# A minibinder for 3-phosphoglycerate kinase

The target is 3-phosphoglycerate kinase from Gammaproteobacteria.

Target sequence: MRTCFMLAGLLMVAPAWSFPFEVSEKIKGVDIAVETMDLGDNTGAVSLENYGSDAAQCNVRFRSGPGVPVSRNARIEPGQKSHVTAGFNHQVIRMRVDVRCQPAKGKR

Starting binder sequence: SIFLVVRKIAKEVLKELLKAGVKDKKEAKKEAKKIAKRLVKSGKFKDEVKAALIEDQGSANDKDIDKFIDMVVDIAIVLFEQKQSS

Structure prediction before any mutation:
């Protein structure tokens, strides 16, 4: 009787909340993979990885219910990965993410 | 995952920000960047950050570390603003 029930309750709930994402992608002329992650604390992340040979300019727009939308811009060189984040001061039930990417202008 | 490391460090940055008593967002961001640079480049997270960057993207050069610091600061400021409104 040492194997009681403590095992059941302990572990884990490692995230206390996991909200779903709704992702809309408009990626033109570049090869970008998009991944989302709930960071907890009503915060989300988007990872953008450039599998193509051209630099990409991306805009990621985060939306959640009553909150003001948050926009992030990223330039991602070929073979590189970029991360953008946003959080809201209210409980996020669902995070809507619009990703738009196109070939970057100029050098660098 | 790299985000677990980012979040861990951002929470440490938040703790130091709250102790500093900074109220202004611009000053909080400046202070957060100082703290994050210290923790990531010369503090106890230095090796953990390099390992996480290598696992995530295959490199941990100075540019990668600076981007990592910016991400930590961004999250720390989100958490800071959440504390100010609660």
């Amino acid at each position: 009787m040492r194997t009681c029930f403590m095992l059941a309750g302990l572990l884990m709930v490692a995230p206390a909340w996991s909200f779903p994402f709704e992702v809309s992608e408009k990626i033109k002329g570049v090869d970008i993979a998009v991944e989302t992650m709930d960071l907890g604390d009503n915060t989300g992340a988007v990872s953008l990885e450039n599998y193509g040979s051209d630099a990409a300019q991306c805009n990621v727009r985060f939306r959640s219910g009553p909150g003001v939308p948050v926009s992030r811009n990223a330039r991602i060189e070929p073979g590189q990965k970029s991360h953008v984040t946003a959080g809201f001061n209210h409980q996020v039930i669902r995070m809507r993410v619009d990703v738009r990417c196109q070939p970057a202008k100029g050098k660098r | 995952s790299i985000f677990l490391v980012v979040r861990k460090i951002a929470k440490e940055v938040l703790k130091e920000l709250l102790k500093a008593g900074v109220k202004d967002k611009k000053e909080a961001k400046k202070e957060a960047k100082k703290i994050a640079k210290r923790l990531v480049k010369s503090g106890k997270f230095k090796d953990e950050v390099k390992a996480a960057l290598i696992e995530d993207q295959g490199s941990a050069n100075d540019k990668d570390i600076d981007k990592f610091i910016d991400m930590v600061v961004d999250i720390a400021i989100v958490l800071f603003e959440q504390k100010q409104s609660s």

All structures and changes in binding described here come from prediction, not from measurement.

## The surface around target His83

The first candidate changes the binder's phenylalanine 3 to methionine and glutamate 81 to glutamine, and comes out ahead in the prediction. In helix 1, Met3 keeps the ring's contacts with target Leu39, Ala45 and His83 but gives up Met37. Binder Gln81, in helix 4, only grazes target Asn89, as the glutamate did. Binder Asp56 settles against target His83 and loses a backbone hydrogen bond to Lys81. A flexible side chain may suit this largely nonpolar patch better than a rigid ring, though neither substitution is tested alone. This candidate becomes the reference, the design on which further candidates are built and against which they are judged.

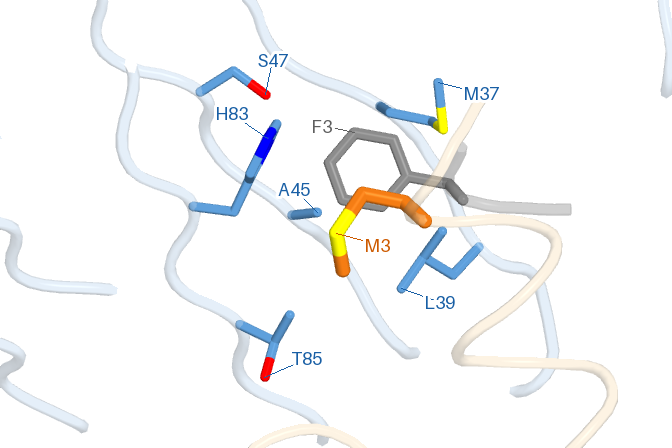
Phenylalanine 3 to methionine near target Met37, Leu39, Ala45 and His83, with the old side chain gray, the new one orange and target residues blue. The close-ups each come from a single predicted structure, whose polar contacts are dashed; the discussion ignores those that don't recur across predictions.

Changing serine 1 to alanine and aspartate 56 to glutamine gives a large predicted loss. The binder can no longer be placed reliably. In the reference, Ser1 merely brushes target Met37, whereas Asp56, in helix 3, forms a salt bridge with target Lys81 and a hydrogen bond with His83. Removing that negative charge is the likelier cause.

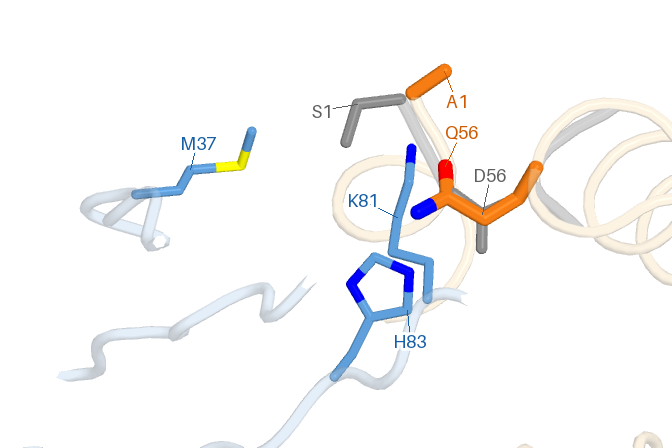
Aspartate 56 to glutamine and serine 1 to alanine, overlaid on the reference pose with target Met37, Lys81 and His83.

Methionine 3 to lysine, together with aspartate 56 to leucine, is predicted to destabilize the complex severely. Again no dependable binding mode emerges. Lysine would bring a charge to the patch around target Leu39 and Ala45, while leucine can form neither the salt bridge to target Lys81 nor the hydrogen bond to His83. Either mismatch could be responsible.

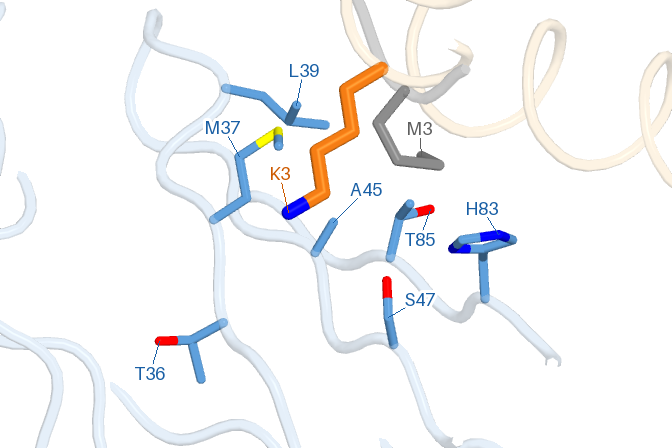
Methionine 3 to lysine, overlaid on the reference pose near target Leu39, Ala45 and His83.

## Helix 1 along target Met37 to Asp41

With arginine 7 to isoleucine and leucine 79 to lysine, predicted affinity falls. Binder Arg7 lies against target Leu39, hydrogen-bonds to its backbone and forms a salt bridge with Asp41. Isoleucine retains only the nonpolar contact. From helix 4, Lys79 makes its own salt bridge to target Asp41, and binder Met3 reaches target Met37, but these additions apparently do not cover what is lost.

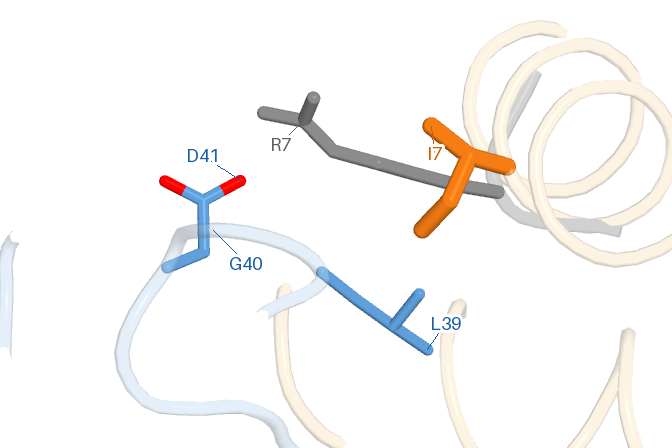
Arginine 7 to isoleucine beside target Leu39, Gly40 and Asp41.

The candidate carrying serine 1 to tyrosine and arginine 7 to lysine comes out behind in the prediction. Tyr1 finds no lasting partner. Lys7 keeps the hydrogen bond to the backbone of target Leu39, but loses the nonpolar contact there and the salt bridge to Asp41, while binder Met3 leaves target Ala45. Positive charge alone seems insufficient: arginine's longer side chain and broad guanidinium group can serve several partners at once.

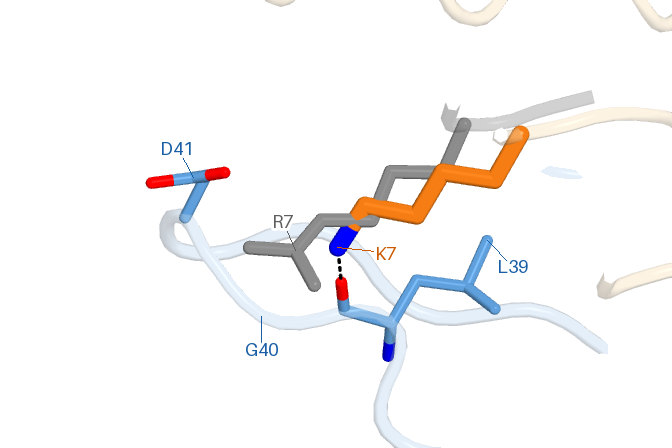
Arginine 7 to lysine beside target Leu39, Gly40 and Asp41.

For serine 1 to leucine with methionine 3 to leucine, the predicted effect is negative. Leu1 makes only the same glancing contact with target Met37. Leu3 keeps target Ala45 and His83 but trades Leu39 for Met37, and binder Asp56 no longer rests against target His83. Shape may matter here as well as hydrophobicity, since branched leucine is shorter and less adaptable than methionine.

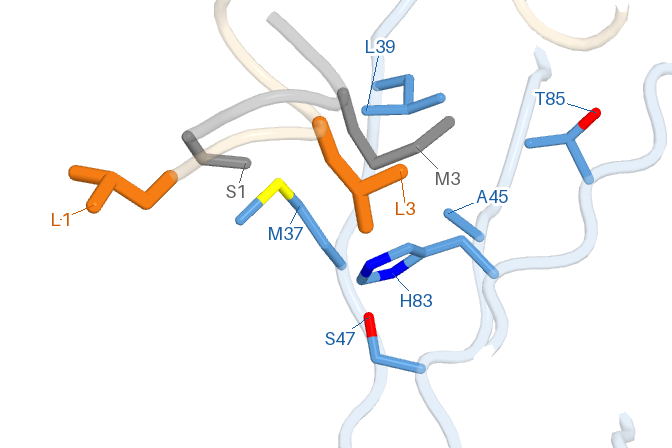
Methionine 3 to leucine and serine 1 to leucine near target Met37, Leu39, Ala45 and His83.

## Helix 4 and the target's loops

Methionine 71 to phenylalanine and glutamine 82 to asparagine together produce a steep fall in predicted affinity. The model finds no convincing placement for the binder. In the reference, Met71 touches target His83, and Gln82 hydrogen-bonds to the backbone of target Asp41 and Phe88, linking two loops. Asparagine has the same amide on a shorter stem and may not reach, or the new ring may crowd His83.

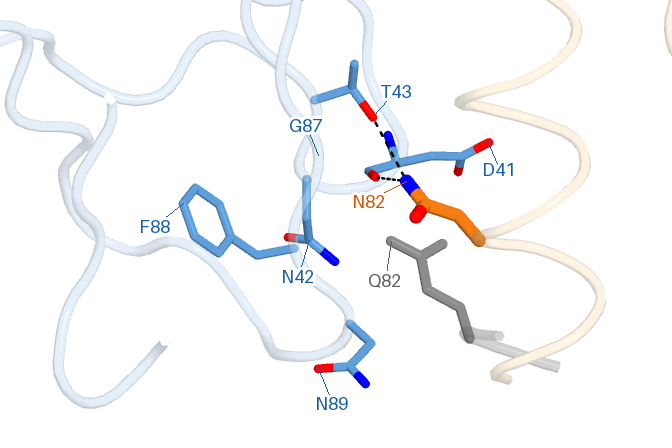
Glutamine 82 to asparagine among target Asp41, Thr43, Phe88 and Asn89.

Valine 78 to isoleucine with leucine 79 to phenylalanine brings a large predicted gain. Where Val78 touched target Gly87, Ile78 lies against Thr43 and Ala86. Phe79 rests on target Asp41 as the leucine did, and binder Gln82 adds a hydrogen bond to target Thr43. Isoleucine's extra carbon plausibly fills space beside these small target residues, though the gain belongs to the pair. This candidate is the new reference.

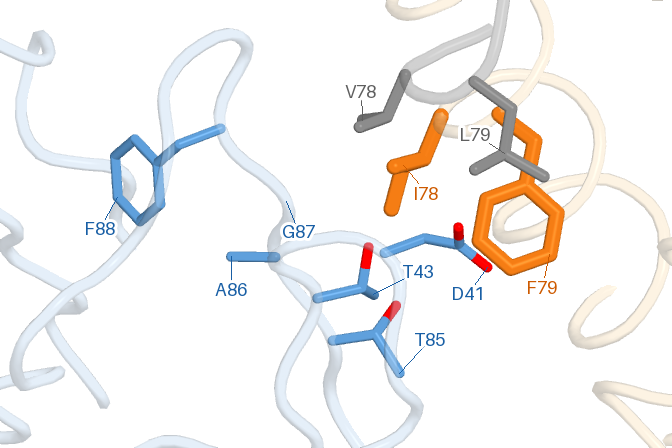
Valine 78 to isoleucine and leucine 79 to phenylalanine near target Asp41, Thr43, Ala86 and Gly87.

Changing isoleucine 78 to valine and phenylalanine 79 to methionine puts the candidate far behind in the prediction. Val78 withdraws from target Thr43 and Ala86 to Gly87, Met79 only skims target Asp41, and binder Gln82 loses its hydrogen bond to target Thr43. This largely reverses the preceding contact changes and suggests that close filling of this region matters.

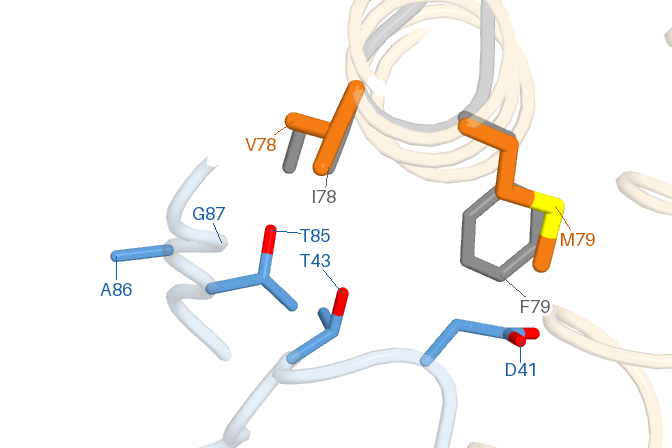
Isoleucine 78 to valine and phenylalanine 79 to methionine near target Asp41, Thr43, Ala86 and Gly87.

Aspartate 56 to serine, combined with glutamine 82 to methionine, has a strongly negative predicted effect. The binder's position becomes uncertain. Serine is short and uncharged, so it cannot replace the salt bridge to target Lys81. Methionine is about the size of glutamine but lacks the amide that bonds to target Thr43 and the backbone of Asp41 and Phe88. With two polar anchors removed together, their shares cannot be separated.

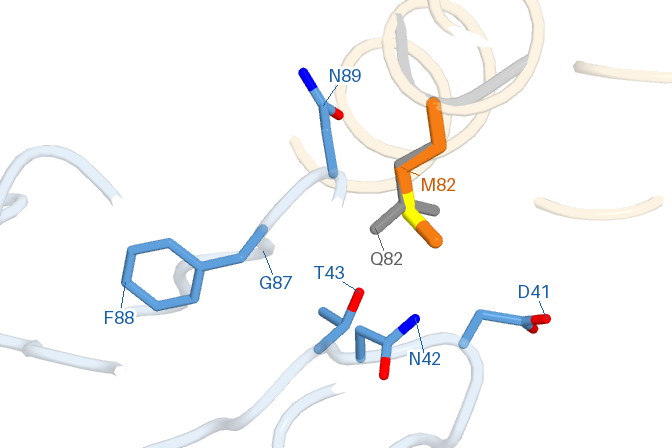
Glutamine 82 to methionine, overlaid on the reference pose near target Asp41, Thr43 and Phe88.

A large predicted loss follows isoleucine 2 to lysine and glutamine 82 to arginine. No trustworthy complex is modelled. Lysine puts a charge where binder Ile2 made a nonpolar contact with target His83. Arginine is longer than glutamine, and its side chain donates hydrogen bonds but cannot accept them, so it may fit poorly between the target's loops.

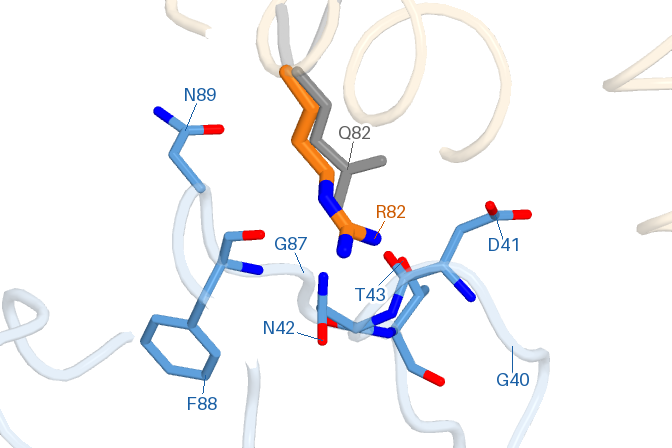
Glutamine 82 to arginine, overlaid on the reference pose near target Asp41, Thr43 and Phe88.

## Along the target strand from Lys81 to Gly87

Aspartate 64 to histidine with methionine 71 to leucine is predicted to stabilize the complex. Both lie in helix 4. Neither residue at position 64 has a persistent target contact, and Leu71 meets target His83 just as methionine did. Binder Ile78 additionally reaches target Gly87. The contacts explain little, though leucine might help by having less flexibility to lose on binding. The candidate takes over as the reference.

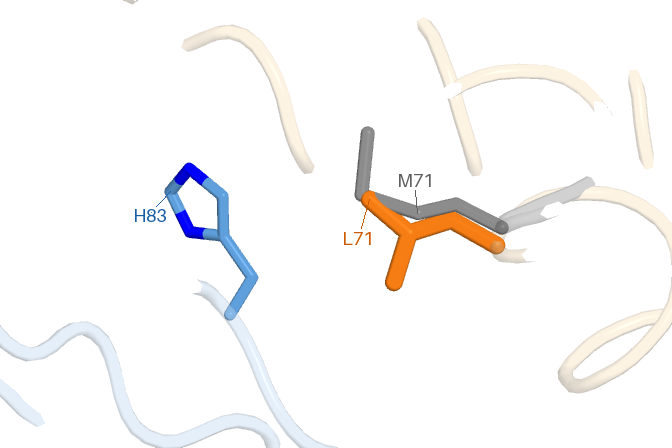
Methionine 71 to leucine beside target His83.

Predicted affinity falls sharply with glutamine 57 to leucine and isoleucine 78 to valine. In helix 3, Gln57 hydrogen-bonds to the backbone of target Lys81, which leucine only brushes. Val78 keeps target Gly87 but loses Thr43 and Ala86. Binder Ser1 and Asp56 also lose close contact with target Met37 and His83, respectively. Both returns to valine accompany large predicted losses, which points toward isoleucine, although the missing hydrogen bond may contribute here.

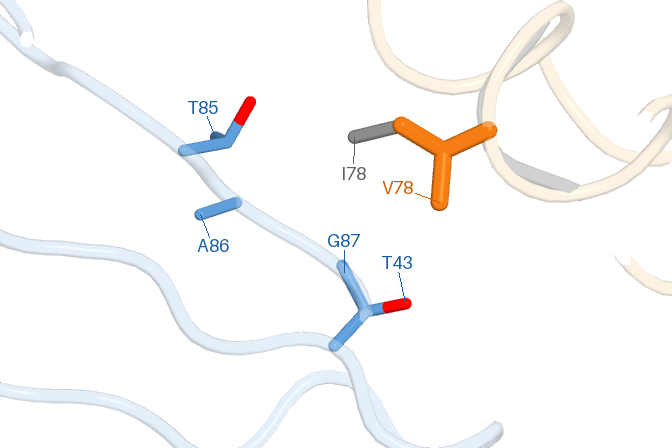
Isoleucine 78 to valine near target Thr43, Thr85, Ala86 and Gly87.

Phenylalanine 79 to leucine and serine 85 to alanine leave predicted affinity about unchanged, and the reference stays. Leu79 still lies against target Asp41, while binder Ala85 makes only faint contact with target Asn89, which the serine touched fully. Binder Ile78 loses target Thr43, and Asp56 sits less closely on target His83. The ring at 79 thus appears dispensable, suggesting that Ile78 supplied much of the earlier predicted gain.

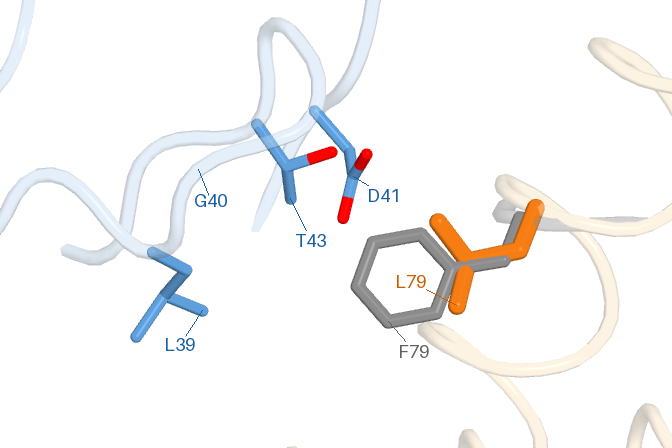
Phenylalanine 79 to leucine near target Leu39, Gly40, Asp41 and Thr43.

For aspartate 74 to glutamate with isoleucine 75 to valine, the predicted effect is roughly neutral, so neither is kept. Binder Asp74 hardly reaches target Thr85, whereas the longer glutamate hydrogen-bonds to its side chain and backbone and forms a salt bridge with target Arg72. Val75 keeps contact with target Thr85 and binder Ile78 joins it, while Asp56 again eases away from target His83. The new polar bonds may only repay the cost of displacing water, or the smaller valine may offset them.

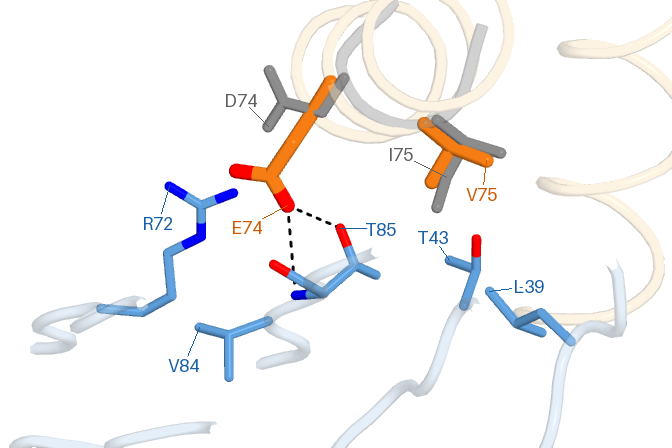
Aspartate 74 to glutamate and isoleucine 75 to valine near target Thr43, Arg72 and Thr85.

## Binder side chains facing target Asp41 and His83

Methionine 3 to glutamine with phenylalanine 79 to lysine is predicted to destabilize the complex. Gln3 leaves target Leu39, Ala45 and His83 for Met37 and a hydrogen bond to the Asp38 backbone. Lys79 adds a salt bridge to target Asp41 and a hydrogen bond to the Leu39 backbone. Binder Arg7 and Lys67 gain hydrogen bonds to the target's Asp38 backbone and Gln80, respectively, but binder Ser1, Ile2 and Leu4 lose their contacts. Helix 1 seems to shift, and the added polar bonds apparently cannot replace its nonpolar fit.

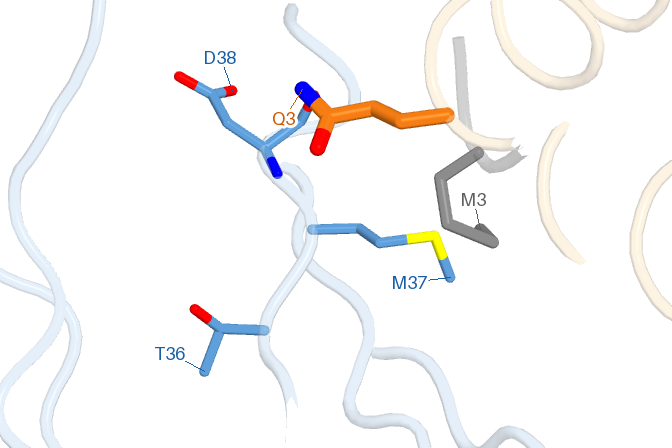
Methionine 3 to glutamine near target Thr36, Met37 and Asp38, with the earlier binder overlaid on the new pose.

Aspartate 56 to glutamate with phenylalanine 79 to leucine gives a predicted loss. Glu56 keeps the hydrogen bond to target His83 and touches Lys81, but the salt bridge disappears. Binder Ser1 and Met3 lose target Met37 and Ala45, respectively, while Leu79 stays on target Asp41. Because Leu79 was tolerated before, glutamate is the likelier cause: its extra methylene probably misplaces the charge.

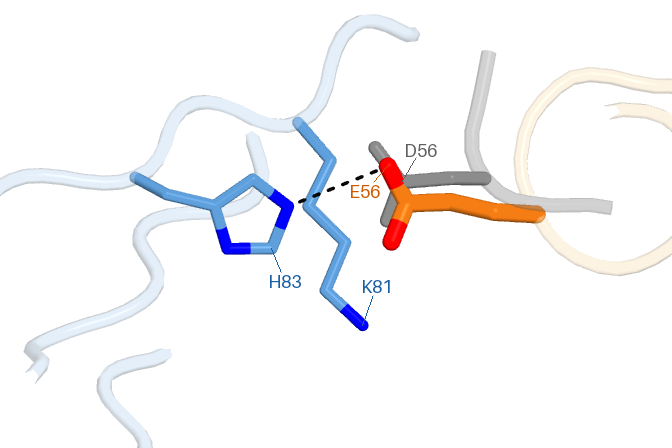
Aspartate 56 to glutamate beside target Lys81 and His83.

With isoleucine 2 to arginine and leucine 71 to methionine, the candidate comes out far behind in the prediction. The model cannot settle on a binding mode. Both original side chains touch target His83. Met71 was compatible with a well-defined complex in earlier references, so suspicion falls on Arg2, which, like lysine before it, replaces a nonpolar contact with a positive charge.

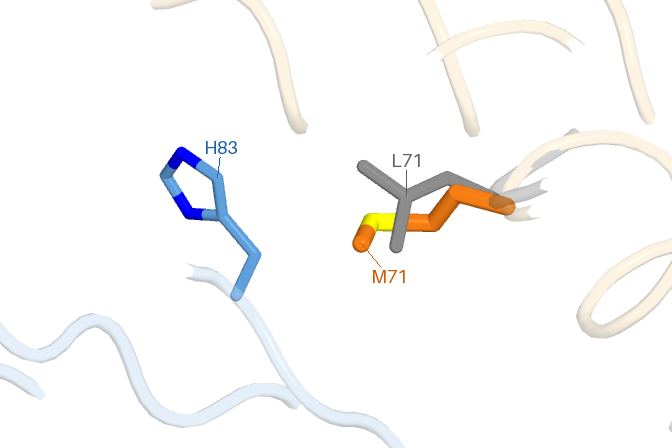
Leucine 71 to methionine, overlaid on the reference pose beside target His83.

## The assembled interface

The best design is the reference established by aspartate 64 to histidine and methionine 71 to leucine. It also carries Met3, Ile78, Phe79 and Gln81. It comes out far ahead of the starting binder in the prediction, and its interface is modelled with confidence.

Final binder sequence: SIMLVVRKIAKEVLKELLKAGVKDKKEAKKEAKKIAKRLVKSGKFKDEVKAALIEDQGSANDKHIDKFIDLVVDIAIIFFQQKQSS

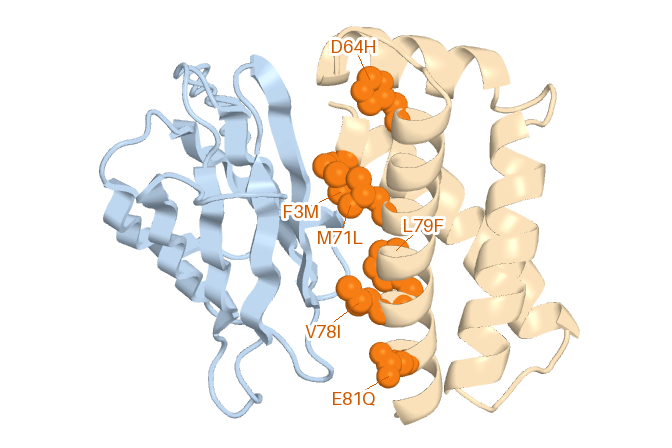
The whole final complex, with the target pale blue, the binder pale orange and side chains that differ from the start as orange spheres.

Because substitutions came in pairs, preferences at single positions are inferences. The predictions favor nonpolar binder side chains over the target's strands: Met3 across Leu39, Ala45 and His83; Ile2 and Leu71 against His83; and Ile78 over Thr43, Ala86 and Gly87. Binder position 79 accepts phenylalanine or leucine, and position 75 appears to accept isoleucine or valine.

Around these, the predictions favor polar groups with the appropriate reach. Binder Asp56 pairs with target Lys81 and His83, supported by Gln57 at the Lys81 backbone. Binder Arg7 engages target Leu39 and Asp41, with Lys11 also bridging to Asp41, and binder Gln82 links the backbone of target Asp41 and Phe88.

The predictions disfavor positive charge at binder position 2, polar side chains at 3, valine at 78, lysine at 79 and every tested replacement of Arg7, Asp56 or Gln82. Even conservative exchanges at those three anchors accompany predicted losses, and extra polar bonds elsewhere do not by themselves ensure a predicted gain.